The target is the ArnR1-like winged helix-turn-helix domain-containing protein of Sulfodiicoccus acidiphilus: MRMLNKRELAIYLELRRKFGYLPFNIGDALSHMRPYFSPKVVLSVLRYLIKSGLVSEIDNFTFKLNDLEDYLFIDVVYPYLLRKASLRRRSQR

The starting binder is a nanobody: EVQLQASGGGLVQAGGSLRLSCAASGRTFSDYITAWFRQAPGKEREFVTAISWRTGRTSYTDSVKGRFTISRDNAKNTVYLEMNSLKPEDTAVYYCATFRLSLSALSLDDKFEMYWGQGTQVTVSS

The two are predicted to dock like this:
Amino acid sequence: MRMLNKRELAIYLELRRKFGYLPFNIGDALSHMRPYFSPKVVLSVLRYLIKSGLVSEIDNFTFKLNDLEDYLFIDVVYPYLLRKASLRRRSQR
Amino acid sequence: EVQLQASGGGLVQAGGSLRLSCAASGRTFSDYITAWFRQAPGKEREFVTAISWRTGRTSYTDSVKGRFTISRDNAKNTVYLEMNSLKPEDTAVYYCATFRLSLSALSLDDKFEMYWGQGTQVTVSS
């Protein structure tokens, strides 16, 4: 999974400021983001956030954000730390 | 690919009613979402309402809640927007659009596709 670009991160964080981790529908998201981005941009980013696991689909109309730190820990930090620990055991020879 | 035809606009006096239609033809999917947007002169296109084809769930922007009703006729692949208690502020070109957000859609290497109908003018006089 690739790192979020500035647009994706901005949309994620602005949605988090508005809705927290509570459910929201696509209409609420589109209305909130209207001053900043076109509907197509918001929807395209939302689809990518769903693919990446940063947004959970409750149904094809209603969503919730997942915690960014938990995501980074599970997909980036924890695998990296386990790999570093494995390398240290091998280098003890 | 889907084609959308929006119709039903017109001129009405404040307090009046109109019913817009958005007919879909071509390849359709049960996880489509159809939304209505509107654009007043000199303003950005804004979200009005949406409906899920799969579940029938709806969302409305605050300024139209209680006055507008969106519905879908599954047999006709047509979405309707019933507009009541119309105000001069509702004057705009209304556009319907259809898209999918489900992970069960085609490969996510393909770009996001959003299909638009042509606009239909709604004018509300005082």

Numbering runs sequentially along each chain, not by an antibody scheme. The binder's CDR3 loop lies against a target helix bearing K40, L43, R47, I50 and K51. CDR1 and CDR2 surround F61 in a target loop, while framework residues cover target G27, L30, R34 and P39.

All structures and outcomes here are computed, so each verdict rests on a predicted complex rather than an experiment. Each mutant is built from and compared with the reference, the best design so far.

## Mutant 1: T58P and F112D

Binder T58 grazes target F61, while binder F112 rests against target K40, L43, S44 and R47. The mutant ranks far worse and yields no reliable pose. Losing the aromatic ring may be costly, but proline could also distort CDR2.

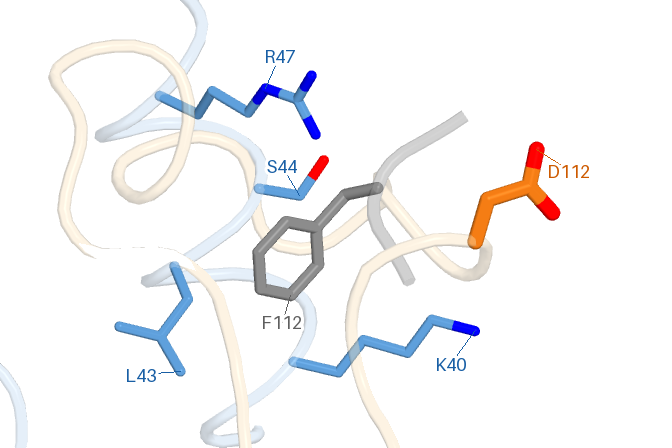
F112D overlaid on the reference pose, with the old side chain gray, the new one orange, and target K40, L43, S44 and R47 blue. Only one of the repeated predictions is pictured each time, with dashes for its possible hydrogen bonds; the text goes by what most predictions agree on, which may be fewer bonds.

## Mutant 2: S52Y and R57L

Binder S52 hydrogen-bonds to target N60, binder R57 forms a salt bridge with target D59, and both contact target F61. Predicted binding is much worse, with no dependable complex. Crowding by tyrosine or lost polar contacts could be responsible.

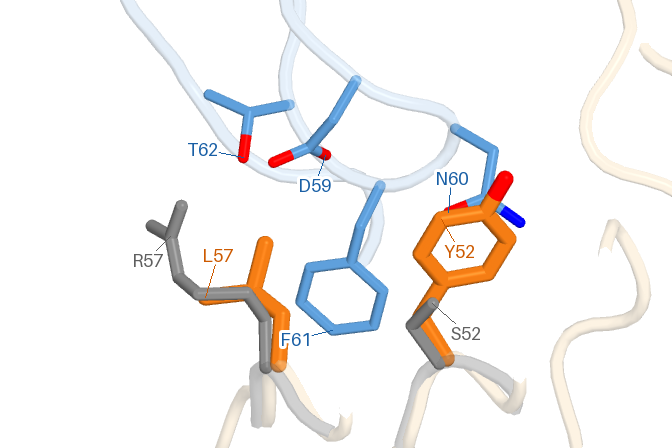
S52Y and R57L on the reference pose, beside target D59, N60, F61 and T62.

## Mutant 3: K111P

Binder K111 only brushes target R47. The modelled interface deteriorates sharply, leaving the binder's placement uncertain. So slight a contact cannot explain this; proline may disturb the shape of CDR3.

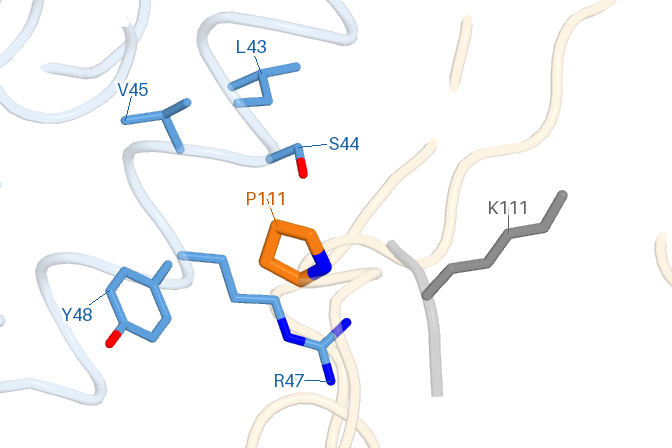
K111P on the reference pose, near target S44, R47 and Y48.

## Mutant 4: S52V and S102R

Binder S52 meets target N60 and F61, and binder S102 skims target E57. This pair ranks far worse, without a trustworthy pose. Valine lacks serine's hydrogen-bonding hydroxyl and arginine adds bulk and charge, so either could matter.

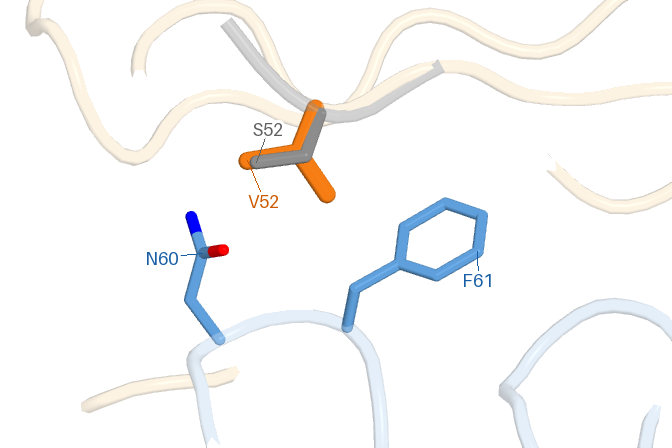
S52V on the reference pose, with target N60 and F61.

## Mutant 5: F112W and M114W

Both binder residues lie against target K40 and L43, and F112 also reaches target S44 and R47. The mutant is predicted to bind much worse, and no clear pose emerges. Two tryptophans may be too bulky for this helix face.

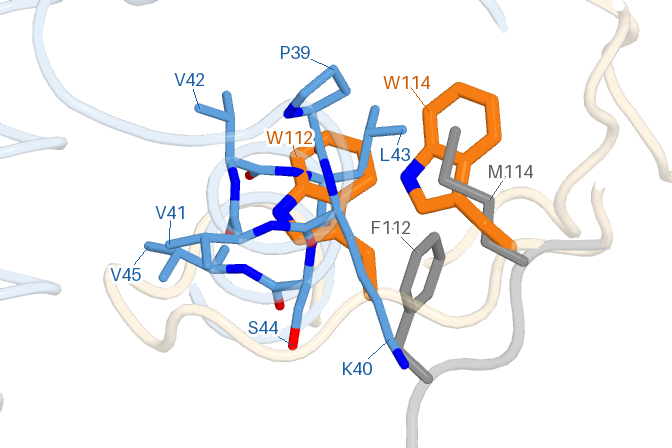
F112W and M114W on the reference pose, along target P39 to V45.

## Mutant 6: K111W

Binder K111, marginally in contact with target R47, becomes aromatic. The result ranks far worse and cannot be placed reliably. Since proline also fares badly, lysine may support the loop in a way the contacts do not reveal.

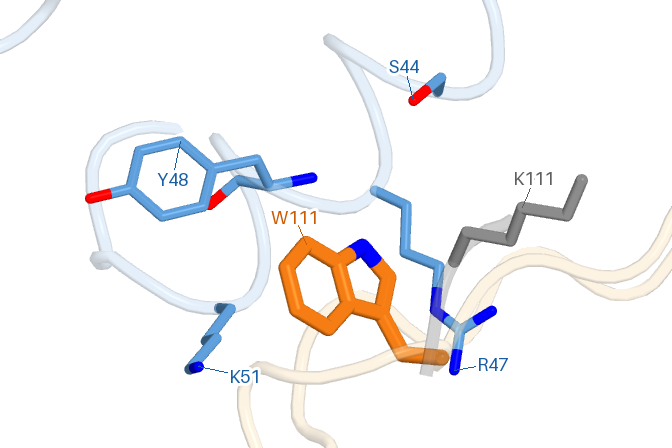
K111W on the reference pose, near target S44, R47, Y48 and K51.

## Mutant 7: L103V and M114F

Binder L103 sits on target I50 and K51, and binder M114 on target K40 and L43. The modelled interface improves, making this the reference. F114 keeps methionine's partners, and V103 meets target R47 and K51. Target R47 also gains a backbone hydrogen bond with binder S102 and a salt bridge with binder D110. Either edit may help CDR3 settle against the helix.

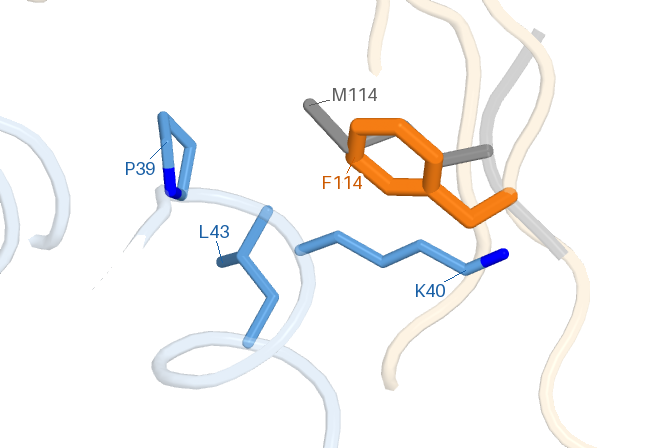
M114F with target P39, K40 and L43.

## Mutant 8: I51V and S102N

Binder I51 hardly reaches target F61, while binder S102 has its backbone hydrogen bond to target R47. The mutant ranks worse. V51 stays peripheral, N102 loses the bond, and binder L101 leaves target F63, suggesting a shifted CDR3.

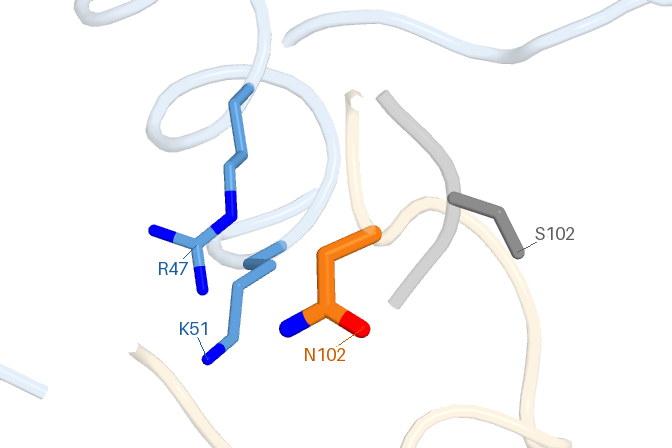
S102N with target R47 and K51.

## Mutant 9: L101K and F114S

Binder L101 nestles against target L43, R47 and F63, and binder F114 against target K40 and L43. Predicted binding is far worse, with no credible pose. Both edits probably weaken hydrophobic packing, and lysine may also repel target R47.

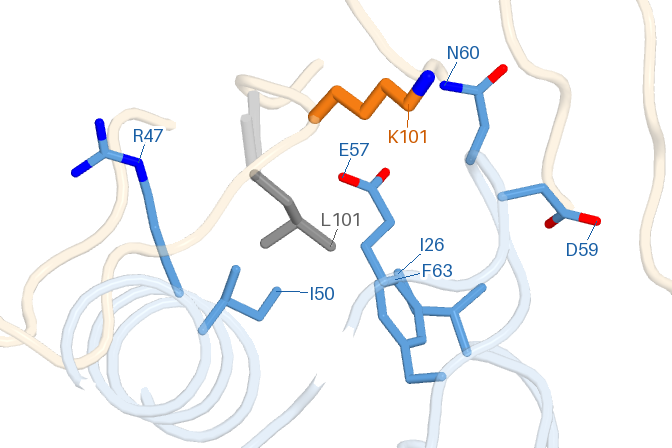
L101K on the reference pose, near target I26, R47, I50 and F63.

## Mutant 10: I33K and F114Y

Binder I33 leans on target F61, and binder F114 covers target K40 and L43. The modelled interface deteriorates severely and the pose becomes uncertain. Burying either a charge or a hydroxyl in these nonpolar contacts could be the cause.

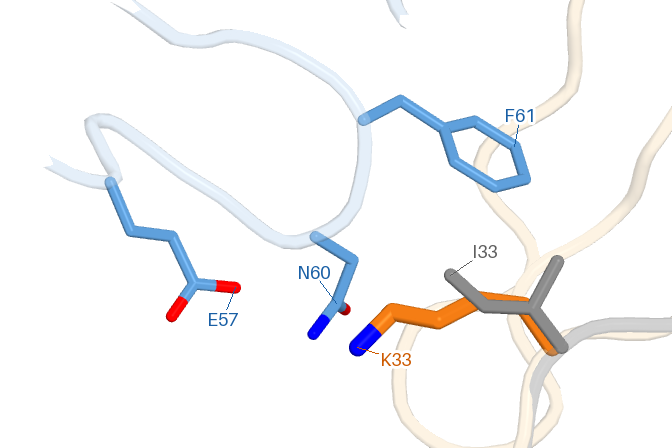
I33K on the reference pose, with target E57, N60 and F61.

## Mutant 11: S102G and L108P

Binder S102 makes a backbone hydrogen bond with target R47, while binder L108 now has no stable target partner. The mutant is predicted to bind better and becomes the reference. G102 only grazes target R47, and P108 makes no lasting contact. Elsewhere, binder D31 and R57 gain hydrogen bonds to target N60 and T62 respectively, and binder L101 reaches target L46, although binder S52 releases target N60 and F61. The benefit is probably indirect, through loop shape.

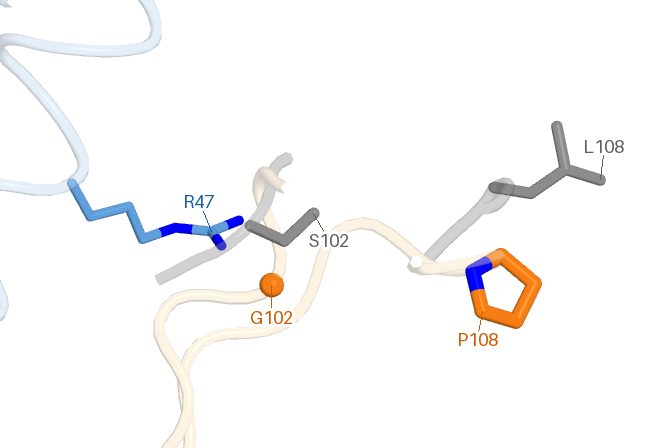
S102G and L108P with target R47.

## Mutant 12: V103L and K111G

Binder V103 contacts target R47, I50 and K51, and binder K111 brushes target R47. This mutant ranks far worse. L103 meets target I50 and E57, while G111 remains marginal. Binder D110 loses bonds to target R47 and K51, and binder L101 leaves target L46. CDR3 seems to shift, at a cost that a new salt bridge between binder E46 and target R34 does not repay.

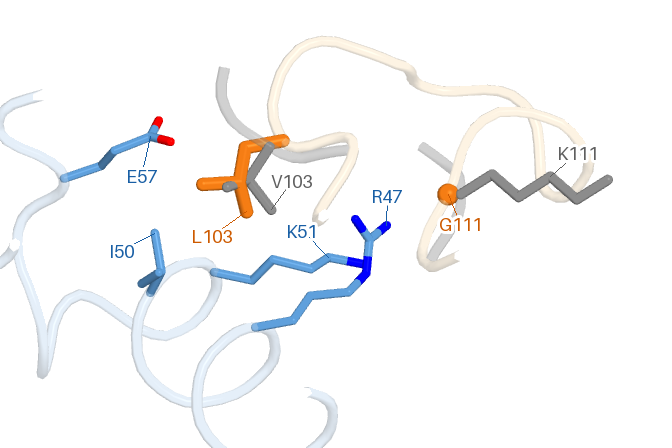
V103L and K111G with target R47, I50, K51 and E57.

## Mutant 13: S59D

Binder S59 hydrogen-bonds to target N25 and touches target F61. The modelled interface improves, and the edit joins the reference. Aspartate lies against both residues and hydrogen-bonds to the backbone of target G27. That residue is near the start of a helix, where exposed backbone NH groups often suit a carboxylate, a likely reason for the gain.

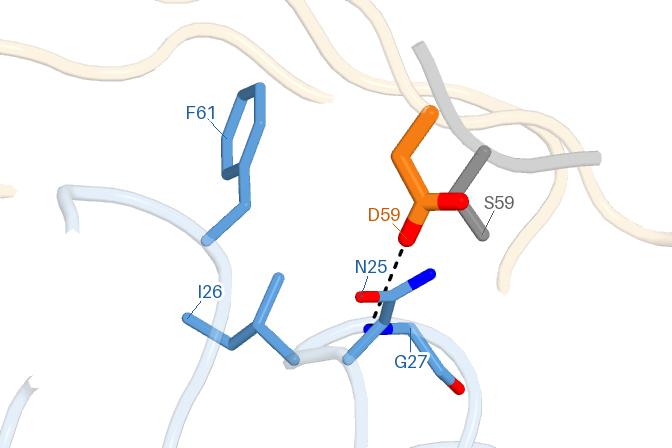
S59D with target N25, I26, G27 and F61.

## Mutant 14: R57S and A105G

Binder R57 engages target D59, F61 and T62, whereas binder A105 has no consistent contact. The ranking is essentially unchanged. G105 stays uninvolved, but binder S57 and D59 form hydrogen bonds to target N60 and N25 respectively, perhaps offsetting what arginine supplies.

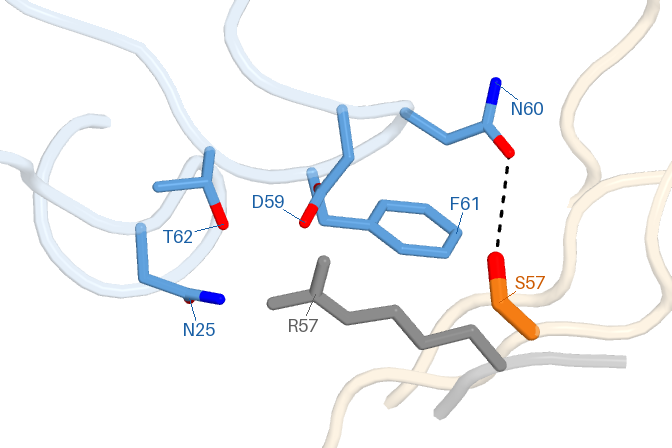
R57S with target N25, D59, N60, F61 and T62.

## Mutant 15: T28D and D59S

Binder T28 has no regular target partner, and binder D59 bonds to the backbone of target G27. The mutant is predicted to bind worse. Binder D28 gains no stable contact, while serine trades the G27 bond for one to target N25. This agrees with aspartate being preferable at 59, though T28D may contribute.

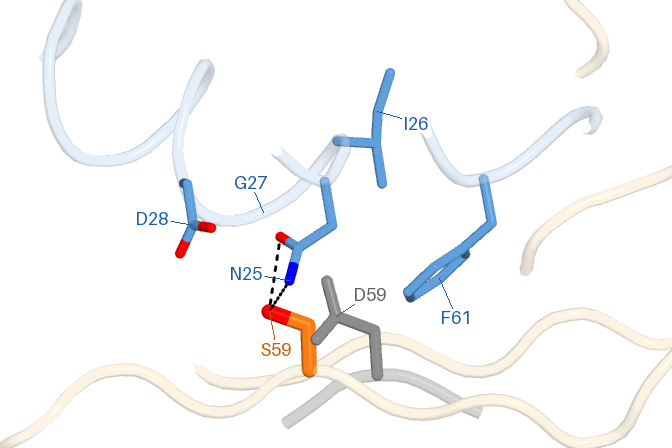
D59S with target N25, I26, G27, D28 and F61.

## Mutant 16: D59S and K111P

Binder D59 meets target N25, G27 and F61, and binder K111 skims target R47. The pair ranks far worse, with no reliable pose. Proline probably does most of the damage, given its effect alone in mutant 3.

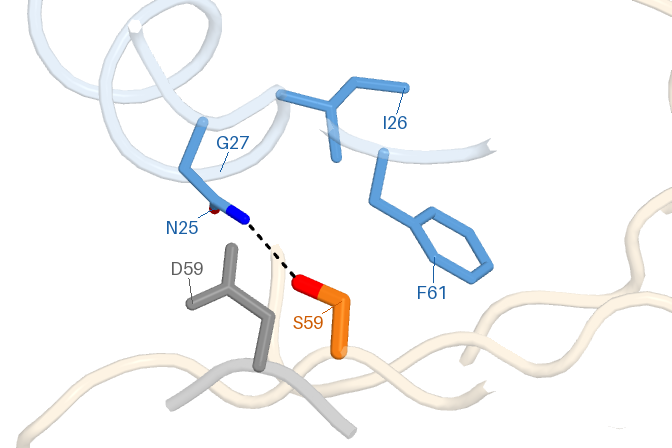
D59S with target N25, I26, G27 and F61.

## Mutant 17: R57S

Binder R57 has a salt bridge to target D59, a hydrogen bond to target T62 and contact with target F61. Predicted binding stays about level. Serine merely brushes target N60 and F61, while binder S52 gains contact with N60. The salt bridge therefore appears dispensable here.

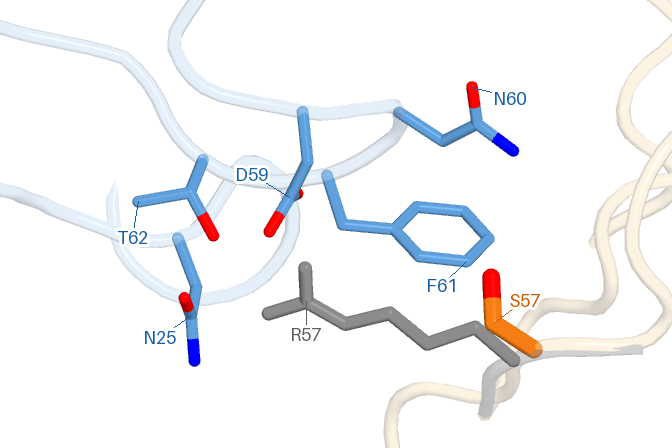
R57S beside target D59, N60, F61 and T62.

## Mutant 18: S104L and F114Y

Binder S104 grazes target E57, and binder F114 fits against target P39, K40 and L43. The modelled interface deteriorates greatly. L104 finds no stable partner, binder Y114 and W116 lose target P39, and binder F112 loses target K40. The hydroxyl may unsettle this aromatic cluster, although F114Y is never tested alone.

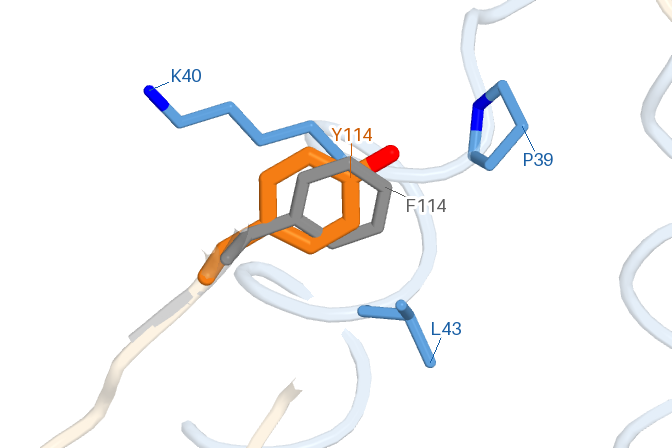
F114Y with target P39, K40 and L43.

## What the predictions favor

The best design is mutant 13, which carries S59D, S102G, L103V, L108P and M114F and ranks far better than the start, with a confidently modelled interface: EVQLQASGGGLVQAGGSLRLSCAASGRTFSDYITAWFRQAPGKEREFVTAISWRTGRTDYTDSVKGRFTISRDNAKNTVYLEMNSLKPEDTAVYYCATFRLGVSALSPDDKFEFYWGQGTQVTVSS

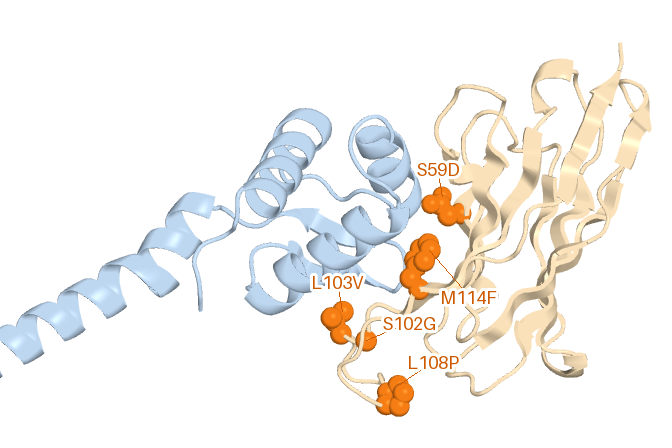
The final complex, with the target pale blue, the binder pale orange and side chains that differ from the start as orange spheres.

The predictions favor hydrophobic cover along target P39 to K51, supplied by binder F99, L101, V103, F112, F114 and W116, with the acidic binder D110 pairing with target R47 and K51. Binder F37 and F47 cover target L30, and binder I33, A50 and S52 sit around target F61. The clearest single gain is aspartate at binder 59, facing the backbone of target G27. Glycine at binder 102 and proline at 108 are favored as a pair, while 57 accepts arginine or serine.

They disfavor replacing binder K111, despite its slight contact. On the weaker evidence of paired edits, they also disfavor charge at binder 33, 101 or 112, hydroxyl groups at 114, tryptophans at both 112 and 114, and larger side chains at 52 or 102.